Editing a nanobody against an Enterococcus DUF3173 protein

The target, a DUF3173 domain-containing protein from Enterococcus: MLTISVDDLVKMGYPKQTAQNIYKQVRYNLVADGYNIYKNKQIRQVPTKAVEKVLGYSLSGDTEGEKNAQN

The starting binder, a 122-residue nanobody: QVQLVESGGGSVQPGESLRLSCQASGRADTLTYVAWYRQAPGKQRELVARIIADRFIKYGDSAWGRFTISRDNTRNTVYLQMTSLNVEDTAVYYCNGRTHPLPSFPGAENYWGRGTQVTVSS

The two are predicted to dock like this:
Amino acid sequence: MLTISVDDLVKMGYPKQTAQNIYKQVRYNLVADGYNIYKNKQIRQVPTKAVEKVLGYSLSGDTEGEKNAQN
Amino acid sequence: QVQLVESGGGSVQPGESLRLSCQASGRADTLTYVAWYRQAPGKQRELVARIIADRFIKYGDSAWGRFTISRDNTRNTVYLQMTSLNVEDTAVYYCNGRTHPLPSFPGAENYWGRGTQVTVSS
Repeated sequence: MLTISVDDLVKMGYPKQTAQNIYKQVRYNLVADGYNIYKNKQIRQVPTKAVEKVLGYSLSGDTEGEKNAQN
Repeated sequence: QVQLVESGGGSVQPGESLRLSCQASGRADTLTYVAWYRQAPGKQRELVARIIADRFIKYGDSAWGRFTISRDNTRNTVYLQMTSLNVEDTAVYYCNGRTHPLPSFPGAENYWGRGTQVTVSS
């Protein structure tokens, strides 16, 4: 799974407005890093790794964010 | 809300396979995060595998390459297919379901089953 849309964030459980704000922040970060293609608002998917950086947890790979499952 | 009931545990010999099932009832459609955890005696509960939004799958280090998590939403069931079992896989296996990947997210709900025992011995 290489890219994520706003709809994917909603399916994860984020409210629509929150998902849109996350997506906008990811696009802004990518443009700031020099990926000018993301200035194009017609692009509706962003790299999963860029989303993970904004979310603060991994969607694939290591298990660190999920080790403490007991509450 | 939601109840989770595991089944399919049992005793097997090393190298054999088992399939665990987790039946969800109630508002099971609200679960965006489904997972299997396990706990061996004297050890902390650890992630075995999980799915977020029916798309993002992650395996714990001990399960990688041997176990497969899947979800059938028409049956409200989460599966764990375990192959190449060894004695270190002996544990109680717990089904976990959440309405958000982060249990601290406002309004998030977090559900656990009672567990099913898996014993691997020669």

The site centers on target M12, where a helix gives way to the G13–Y14–P15 loop. Nearby lie hydrophobic target residues I4, Y57 and L59, with acidic D8 and E66 to the sides. The binder reaches this surface with all three CDR loops and part of its framework.

All structures and binding outcomes here are model predictions, not measurements. Residues are numbered sequentially along each chain, not by an antibody scheme. Edits are always to the binder, and each design is compared with the working design, the best so far.

1. Problem: Would T32S/P101L make the binder better? Solution: Probably, yes; predicted binding improves. In CDR1, S32 still packs on target M12 but hydrogen-bonds to the backbone of target K11 and G13, where T32 bonded to that of M12. In CDR3, L101 keeps proline's contacts with target M12 and Y57, adds Y14, and forms a backbone hydrogen bond with M12. Leucine has the backbone NH that proline lacks, which may explain that bond, though the edits cannot be credited separately. Both enter the working design.

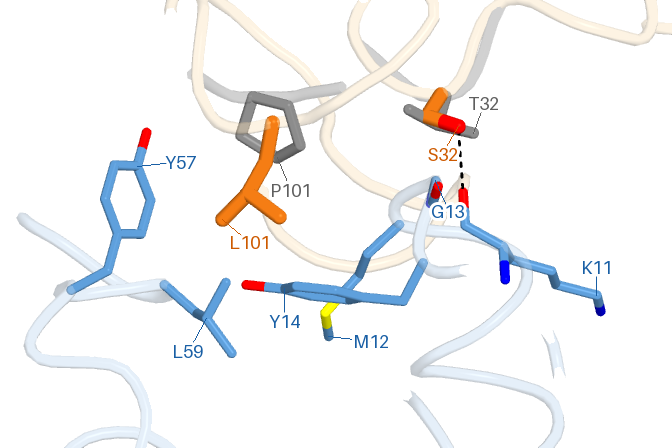
T32S and P101L near target K11, M12, Y14 and Y57, with the old binder laid onto the new pose: old side chains gray, new ones orange, target residues blue. Dashes in these pictures mark polar contacts in a single prediction; the discussion ignores those that don't recur across predictions.

2. Problem: Is A53R/F105W worth synthesizing for tighter binding? Solution: No, it is predicted to bind far worse. The model finds no reliable way to dock it. A53 in CDR2 sits against target K11 and M12, and F105 in CDR3 against target Y14 and P15. Either larger residue may crowd the interface, and arginine also brings positive charge toward the target's lysine.

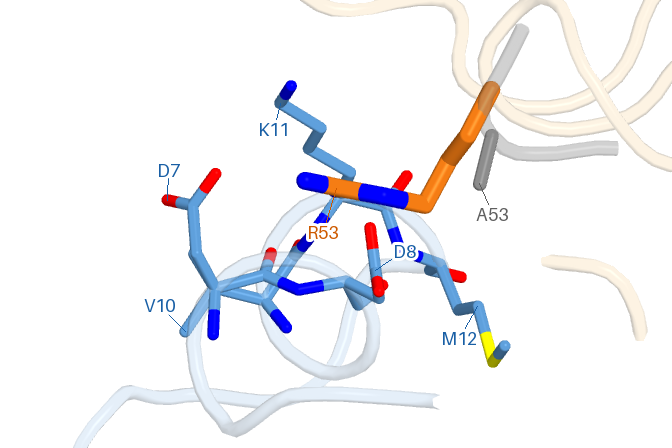
A53R overlaid on the earlier pose, near target D8, K11 and M12.

3. Problem: Does Y33K/H100Y/L101Y make the binder stick better? Solution: No, predicted binding is much worse, with no dependable pose. Y33 in CDR1 only grazes target Y57, but H100 rests on target G13 and Y14, and L101 fits among target M12, Y14 and Y57. Two adjacent tyrosines may be too bulky there, although the new lysine could also contribute.

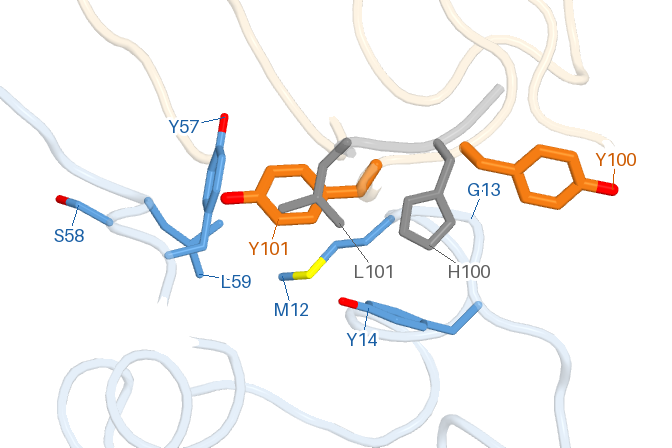
H100Y and L101Y overlaid on the earlier pose, near target M12, G13, Y14 and Y57.

4. Problem: How would R50Y/F105G change the interaction? Solution: It is predicted to weaken it greatly, leaving the pose uncertain. R50 in CDR2 hydrogen-bonds to the backbone of target S58 and L59, a job tyrosine is unlikely to match. Glycine removes the ring that covers target Y14 and P15. Either loss could be responsible.

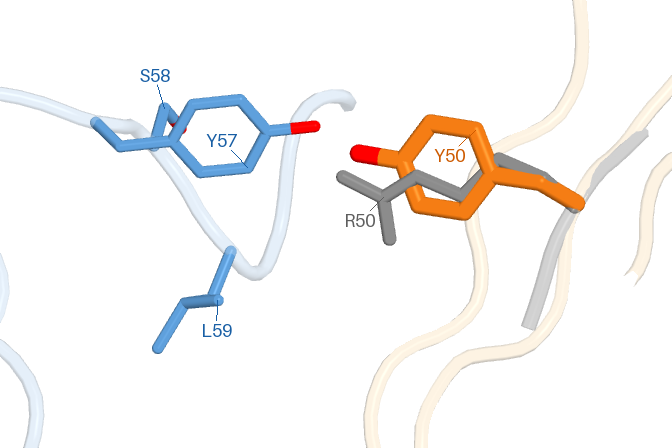
R50Y overlaid on the earlier pose, near target Y57, S58 and L59.

5. Problem: What is the expected effect of S32F/I52V? Solution: It is expected to diminish binding sharply, and no convincing complex emerges. Phenylalanine cannot make serine's side-chain hydrogen bonds and needs much more room beside target K11, M12 and G13. In CDR2, valine shortens the side chain lying against target Y57 and L59, which may loosen that contact.

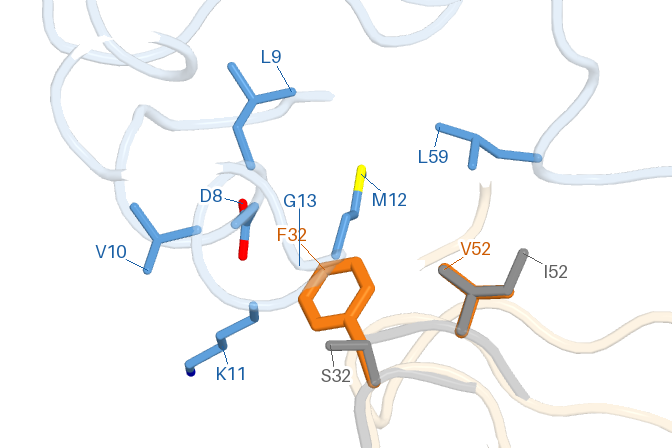
S32F and I52V overlaid on the earlier pose, near target K11, M12, G13 and L59.

6. Problem: Up, down, or flat: binding after S104D? Solution: Up, the model predicts. Neither serine nor aspartate at this CDR3 position makes steady contact with the target, so direct contacts do not explain the gain. The pose shifts, perhaps through an effect on the loop's shape or charge. S104D joins the working design.

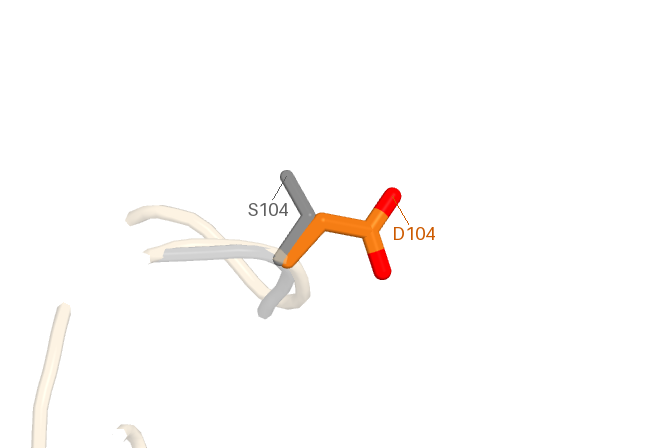
S104D, with no target residue close enough to be drawn.

7. Problem: Would S32T/Y59N/F105V make the binder better? Solution: Probably not; the prediction is far worse, without a trustworthy pose. Threonine returns to position 32 beside target M12, and binder Y59 in CDR2, which only brushes target N68, shrinks. Valine offers target Y14 and P15 less surface than phenylalanine does. Every design replacing F105 has fared badly, but always with other edits present.

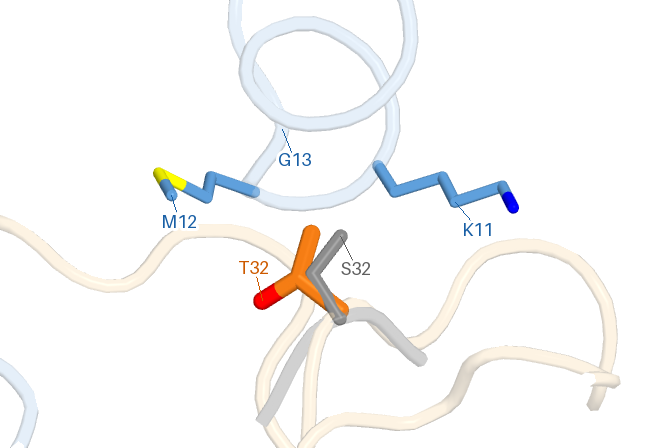
S32T overlaid on the earlier pose, near target K11, M12 and G13.

8. Problem: Is S32T/K58A/L101P worth synthesizing? Solution: No, it is predicted to bind worse. P101 loses the backbone bond to target M12 and the contact with Y14, while T32 bonds to target M12 instead of K11 and G13. In CDR2, binder K58 packed on target A69, whereas alanine just skims target G61. The pose moves: binder I52 trades target Y57 and L59 for M12, and binder F56 loses M12. Reversing the first design's edits is a plausible cause.

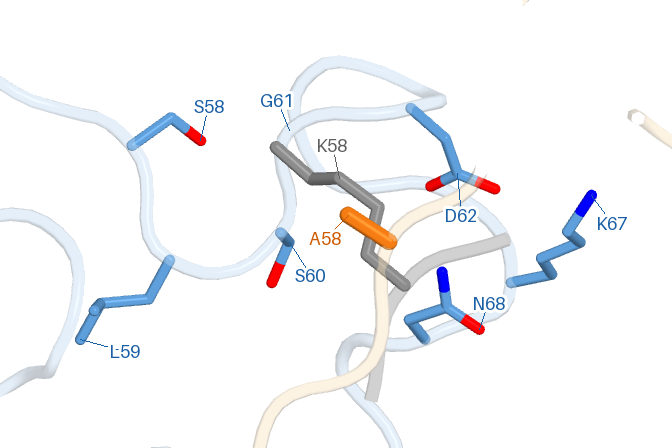
K58A near target S60, G61 and D62.

9. Problem: Does K58Q/L101V make the binder stick better? Solution: No, modelled binding is far worse. Binder Q58 hydrogen-bonds to the backbone of target S60 in place of lysine's contact with A69. V101 keeps the backbone bond to target M12 but no longer reaches Y14. Binder R50 also swaps its bonds to the target S58 and L59 backbone for a hydrogen bond to Y57 and a salt bridge with E66. The new polar contacts apparently do not make up for the losses.

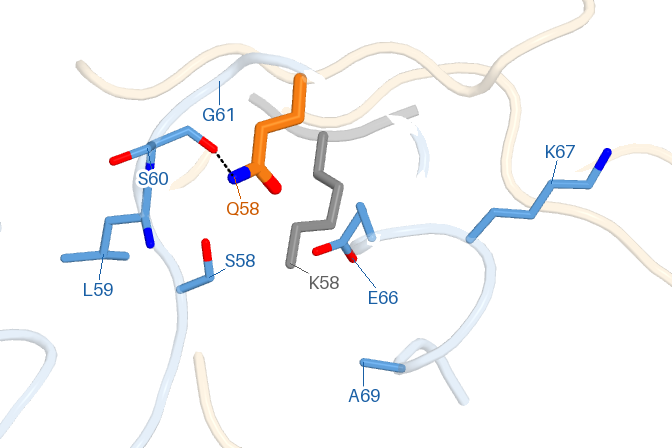
K58Q near target S58, L59, S60 and A69.

10. Problem: How would F56Y change the interaction? Solution: It would weaken it greatly, according to the model. F56 in CDR2 nestles among target L2, I4, M12 and L59. Tyrosine keeps the last three but loses L2, and the pose shifts. The only chemical difference is a hydroxyl, which is probably hard to accommodate in such a greasy pocket.

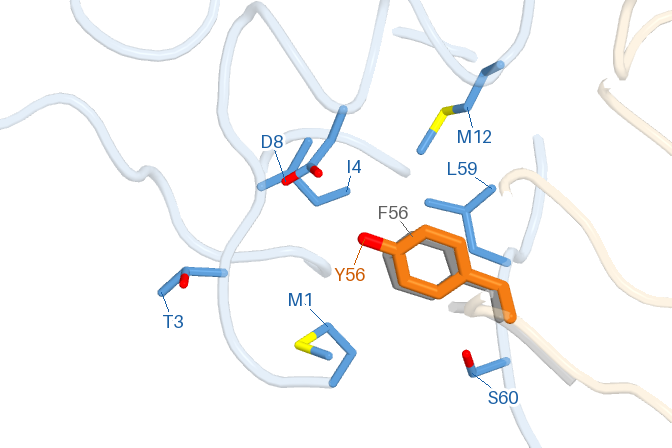
F56Y near target I4, M12 and L59.

11. Problem: What is the expected effect of Y33N/F56L? Solution: Binding is expected to fall steeply, and the model cannot settle on a pose. Binder Y33 has only glancing contact with target Y57 and N71. Leucine keeps position 56 hydrophobic but may fill the pocket of target L2, I4, M12 and L59 less well than a flat ring. The two effects cannot be separated.

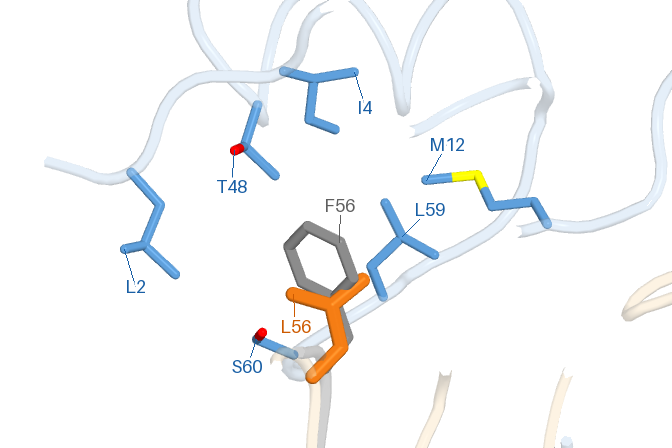
F56L overlaid on the earlier pose, near target L2, I4, M12 and L59.

12. Problem: Up, down, or flat: binding after R50S/R55E? Solution: Far down in the prediction, with no reliable docking. Serine is probably too short for R50's bonds to the backbone of target S58, L59 and N71. Binder R55 in CDR2 bonds to the target T3 backbone and forms a salt bridge with target D8, so glutamate would turn an attraction into a likely repulsion.

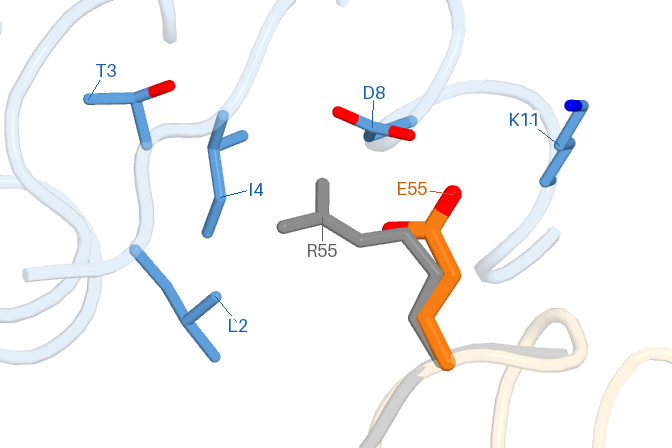
R55E overlaid on the earlier pose, near target T3, D8 and K11.

13. Problem: Would T30R/S32T/L101P make the binder better? Solution: Probably not; predicted binding is worse. Position 30 in CDR1 makes no lasting target contact with either residue. The rest echoes design 8: T32 gives up its bonds to target K11 and G13, P101 loses target Y14 and the M12 backbone bond, and binder I52 and F56 rearrange in the same way. The repetition points to the shared S32T/L101P pair.

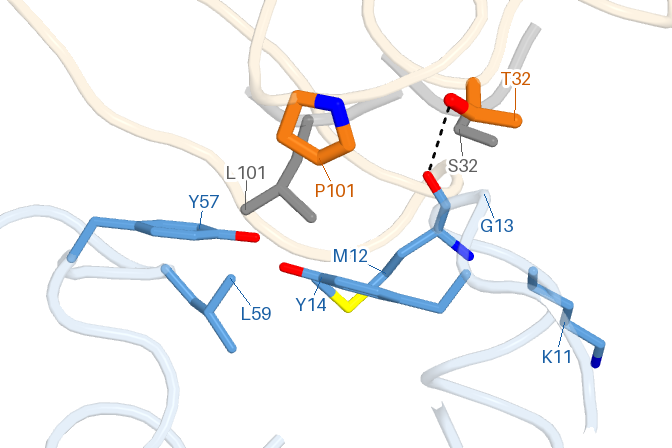
S32T and L101P near target K11, M12, G13, Y14 and Y57.

14. Problem: Is R50I/T99N/L101I worth synthesizing? Solution: No, it is expected to bind far worse, and its pose is unresolved. Isoleucine at 50 cannot donate arginine's hydrogen bonds to the target backbone. T99 in CDR3 lies at the fringe of target M12 and G13. Isoleucine at 101 branches close to the backbone, like valine, and may fit less well among target M12, Y14 and Y57.

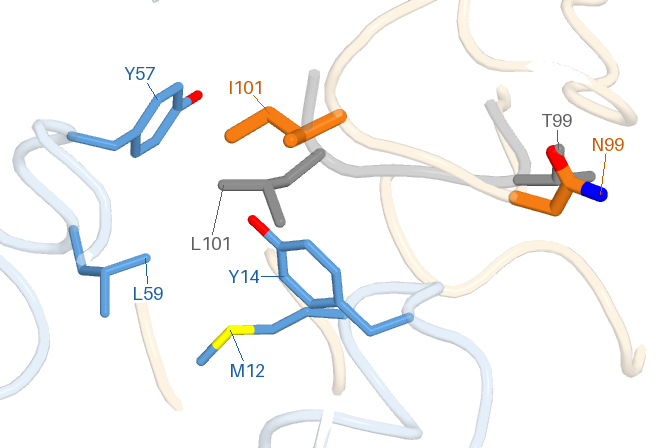
T99N and L101I overlaid on the earlier pose, near target M12, Y14 and Y57.

15. Problem: Does A53Y/K58D make the binder stick better? Solution: No, computed binding is much worse, and no pose stands out. Tyrosine puts a large ring where alanine meets target K11 and M12. Aspartate reverses the charge at binder position 58, which packed on target A69 in an acid-rich stretch of the target. Crowding, repulsion or both could be involved.

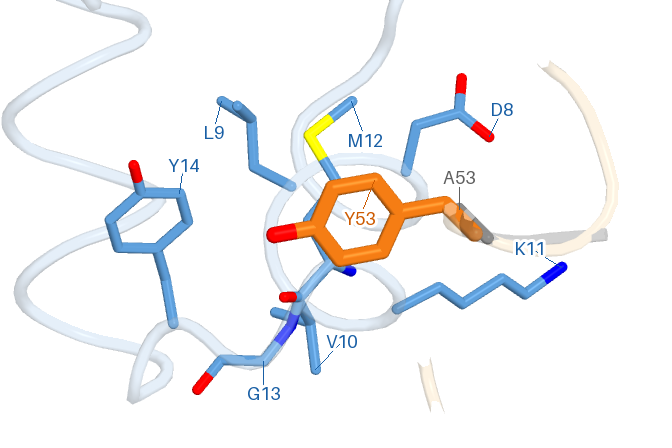
A53Y overlaid on the earlier pose, near target K11, M12 and G13.

16. Problem: How would R55K/K58A/L102K change the interaction? Solution: It is predicted to strengthen it. Binder K55 preserves the target D8 salt bridge and T3 backbone bond, and packs on L2 instead of D8. Binder A58 leaves target A69, just grazing G61 and T63. K102 in CDR3 still packs on target Y57, as leucine did, and adds a hydrogen bond to the target L55 backbone, a good use of lysine's greasy stem and polar tip. As the pose shifts, binder Y33 bonds to and packs on target E66, and framework Y37 bonds to that residue's backbone. No single edit can claim the gain, and all three enter the working design.

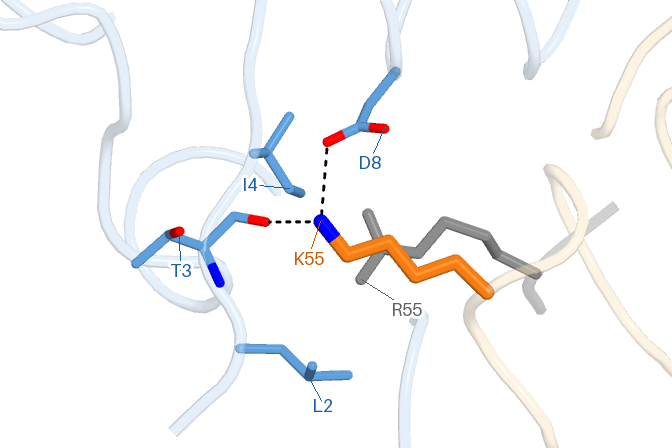
R55K near target L2, T3, I4 and D8.

17. Problem: What is the expected effect of A53Y? Solution: It is expected to diminish binding severely, with no credible pose. This time the tyrosine is the only edit, so it is enough to cause the drop. The space against target K11 and M12 seems to admit only a small side chain, which also fits the result with arginine in design 2.

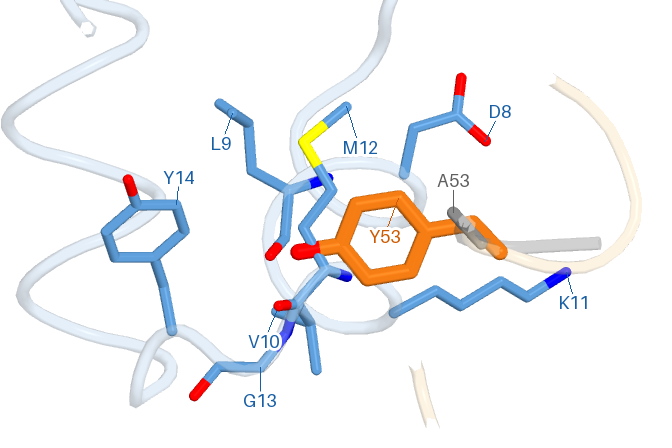
A53Y alone, overlaid on the earlier pose, near target D8, K11 and M12.

18. Problem: Up, down, or flat: binding after F56W? Solution: Down, by prediction. Tryptophan keeps the contacts with target L2, I4, M12 and L59 and adds D8, but binder Y33 stops packing on target E66. The larger ring may nudge the interface out of its best fit. It costs less than tyrosine did, yet phenylalanine still appears to suit the pocket best.

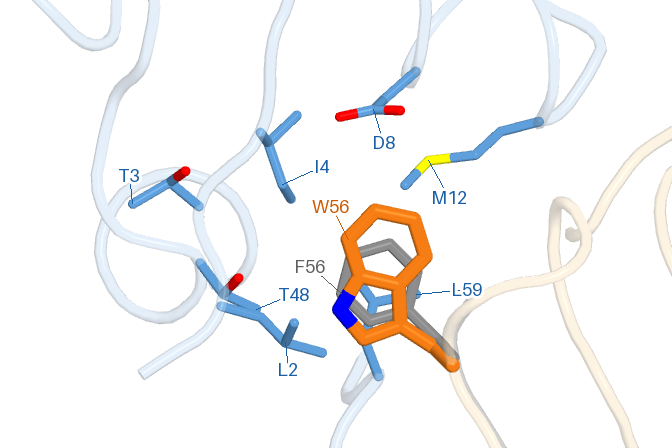
F56W near target L2, I4, D8, M12 and L59.

19. Problem: Would I52N/Y59R/T99S make the binder better? Solution: Probably not; it is modelled as far worse and cannot be docked with confidence. Binder Y59 only brushes target T63, and T99 is similarly marginal at target M12 and G13. The likeliest cause is I52N, which sets a polar amide against hydrophobic target Y57 and L59, though it is not tested alone.

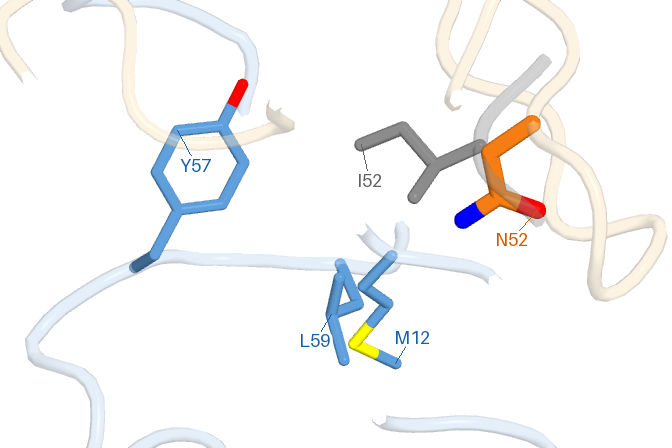
I52N overlaid on the earlier pose, near target M12, Y57 and L59.

The best overall is design 16, carrying T32S/R55K/K58A/P101L/L102K/S104D. It is predicted to bind far better than the starting nanobody, and its modelled interface is confident.

Its sequence: QVQLVESGGGSVQPGESLRLSCQASGRADTLSYVAWYRQAPGKQRELVARIIADKFIAYGDSAWGRFTISRDNTRNTVYLQMTSLNVEDTAVYYCNGRTHLKPDFPGAENYWGRGTQVTVSS

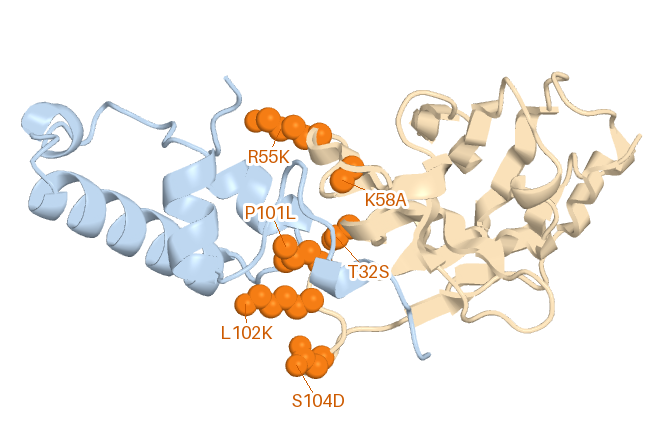
The final complex, with the target pale blue, the binder pale orange and side chains that differ from the start shown as orange spheres.

What does this target want? The predictions favor a close fit around target M12. That means small binder residues at 32 and 53 (serine and alanine), phenylalanine at 56 in the hydrophobic pocket, and leucine at 101, which reaches target Y14 and bonds to the M12 backbone. Binder I52 covers target Y57 and L59, while binder H100 and F105 cover the target's G13–P15 loop.

Around that core, the predictions favor long, positively charged binder side chains: R50 for the target S58 and L59 backbone and E66, K55 for target D8, and K102 for the target L55 backbone and Y57. Binder Y33 and Y37 also hold target E66, and framework D61 pairs with target K67. Binder D104 helps for reasons the contacts do not reveal.

The clearest things to avoid are tyrosine at binder 53 and tyrosine or tryptophan at 56, each tested alone. Combined edits also argue against bulk at 32, the T32/P101 pair, a polar residue at 52, an acid at 55, and replacing R50 or F105.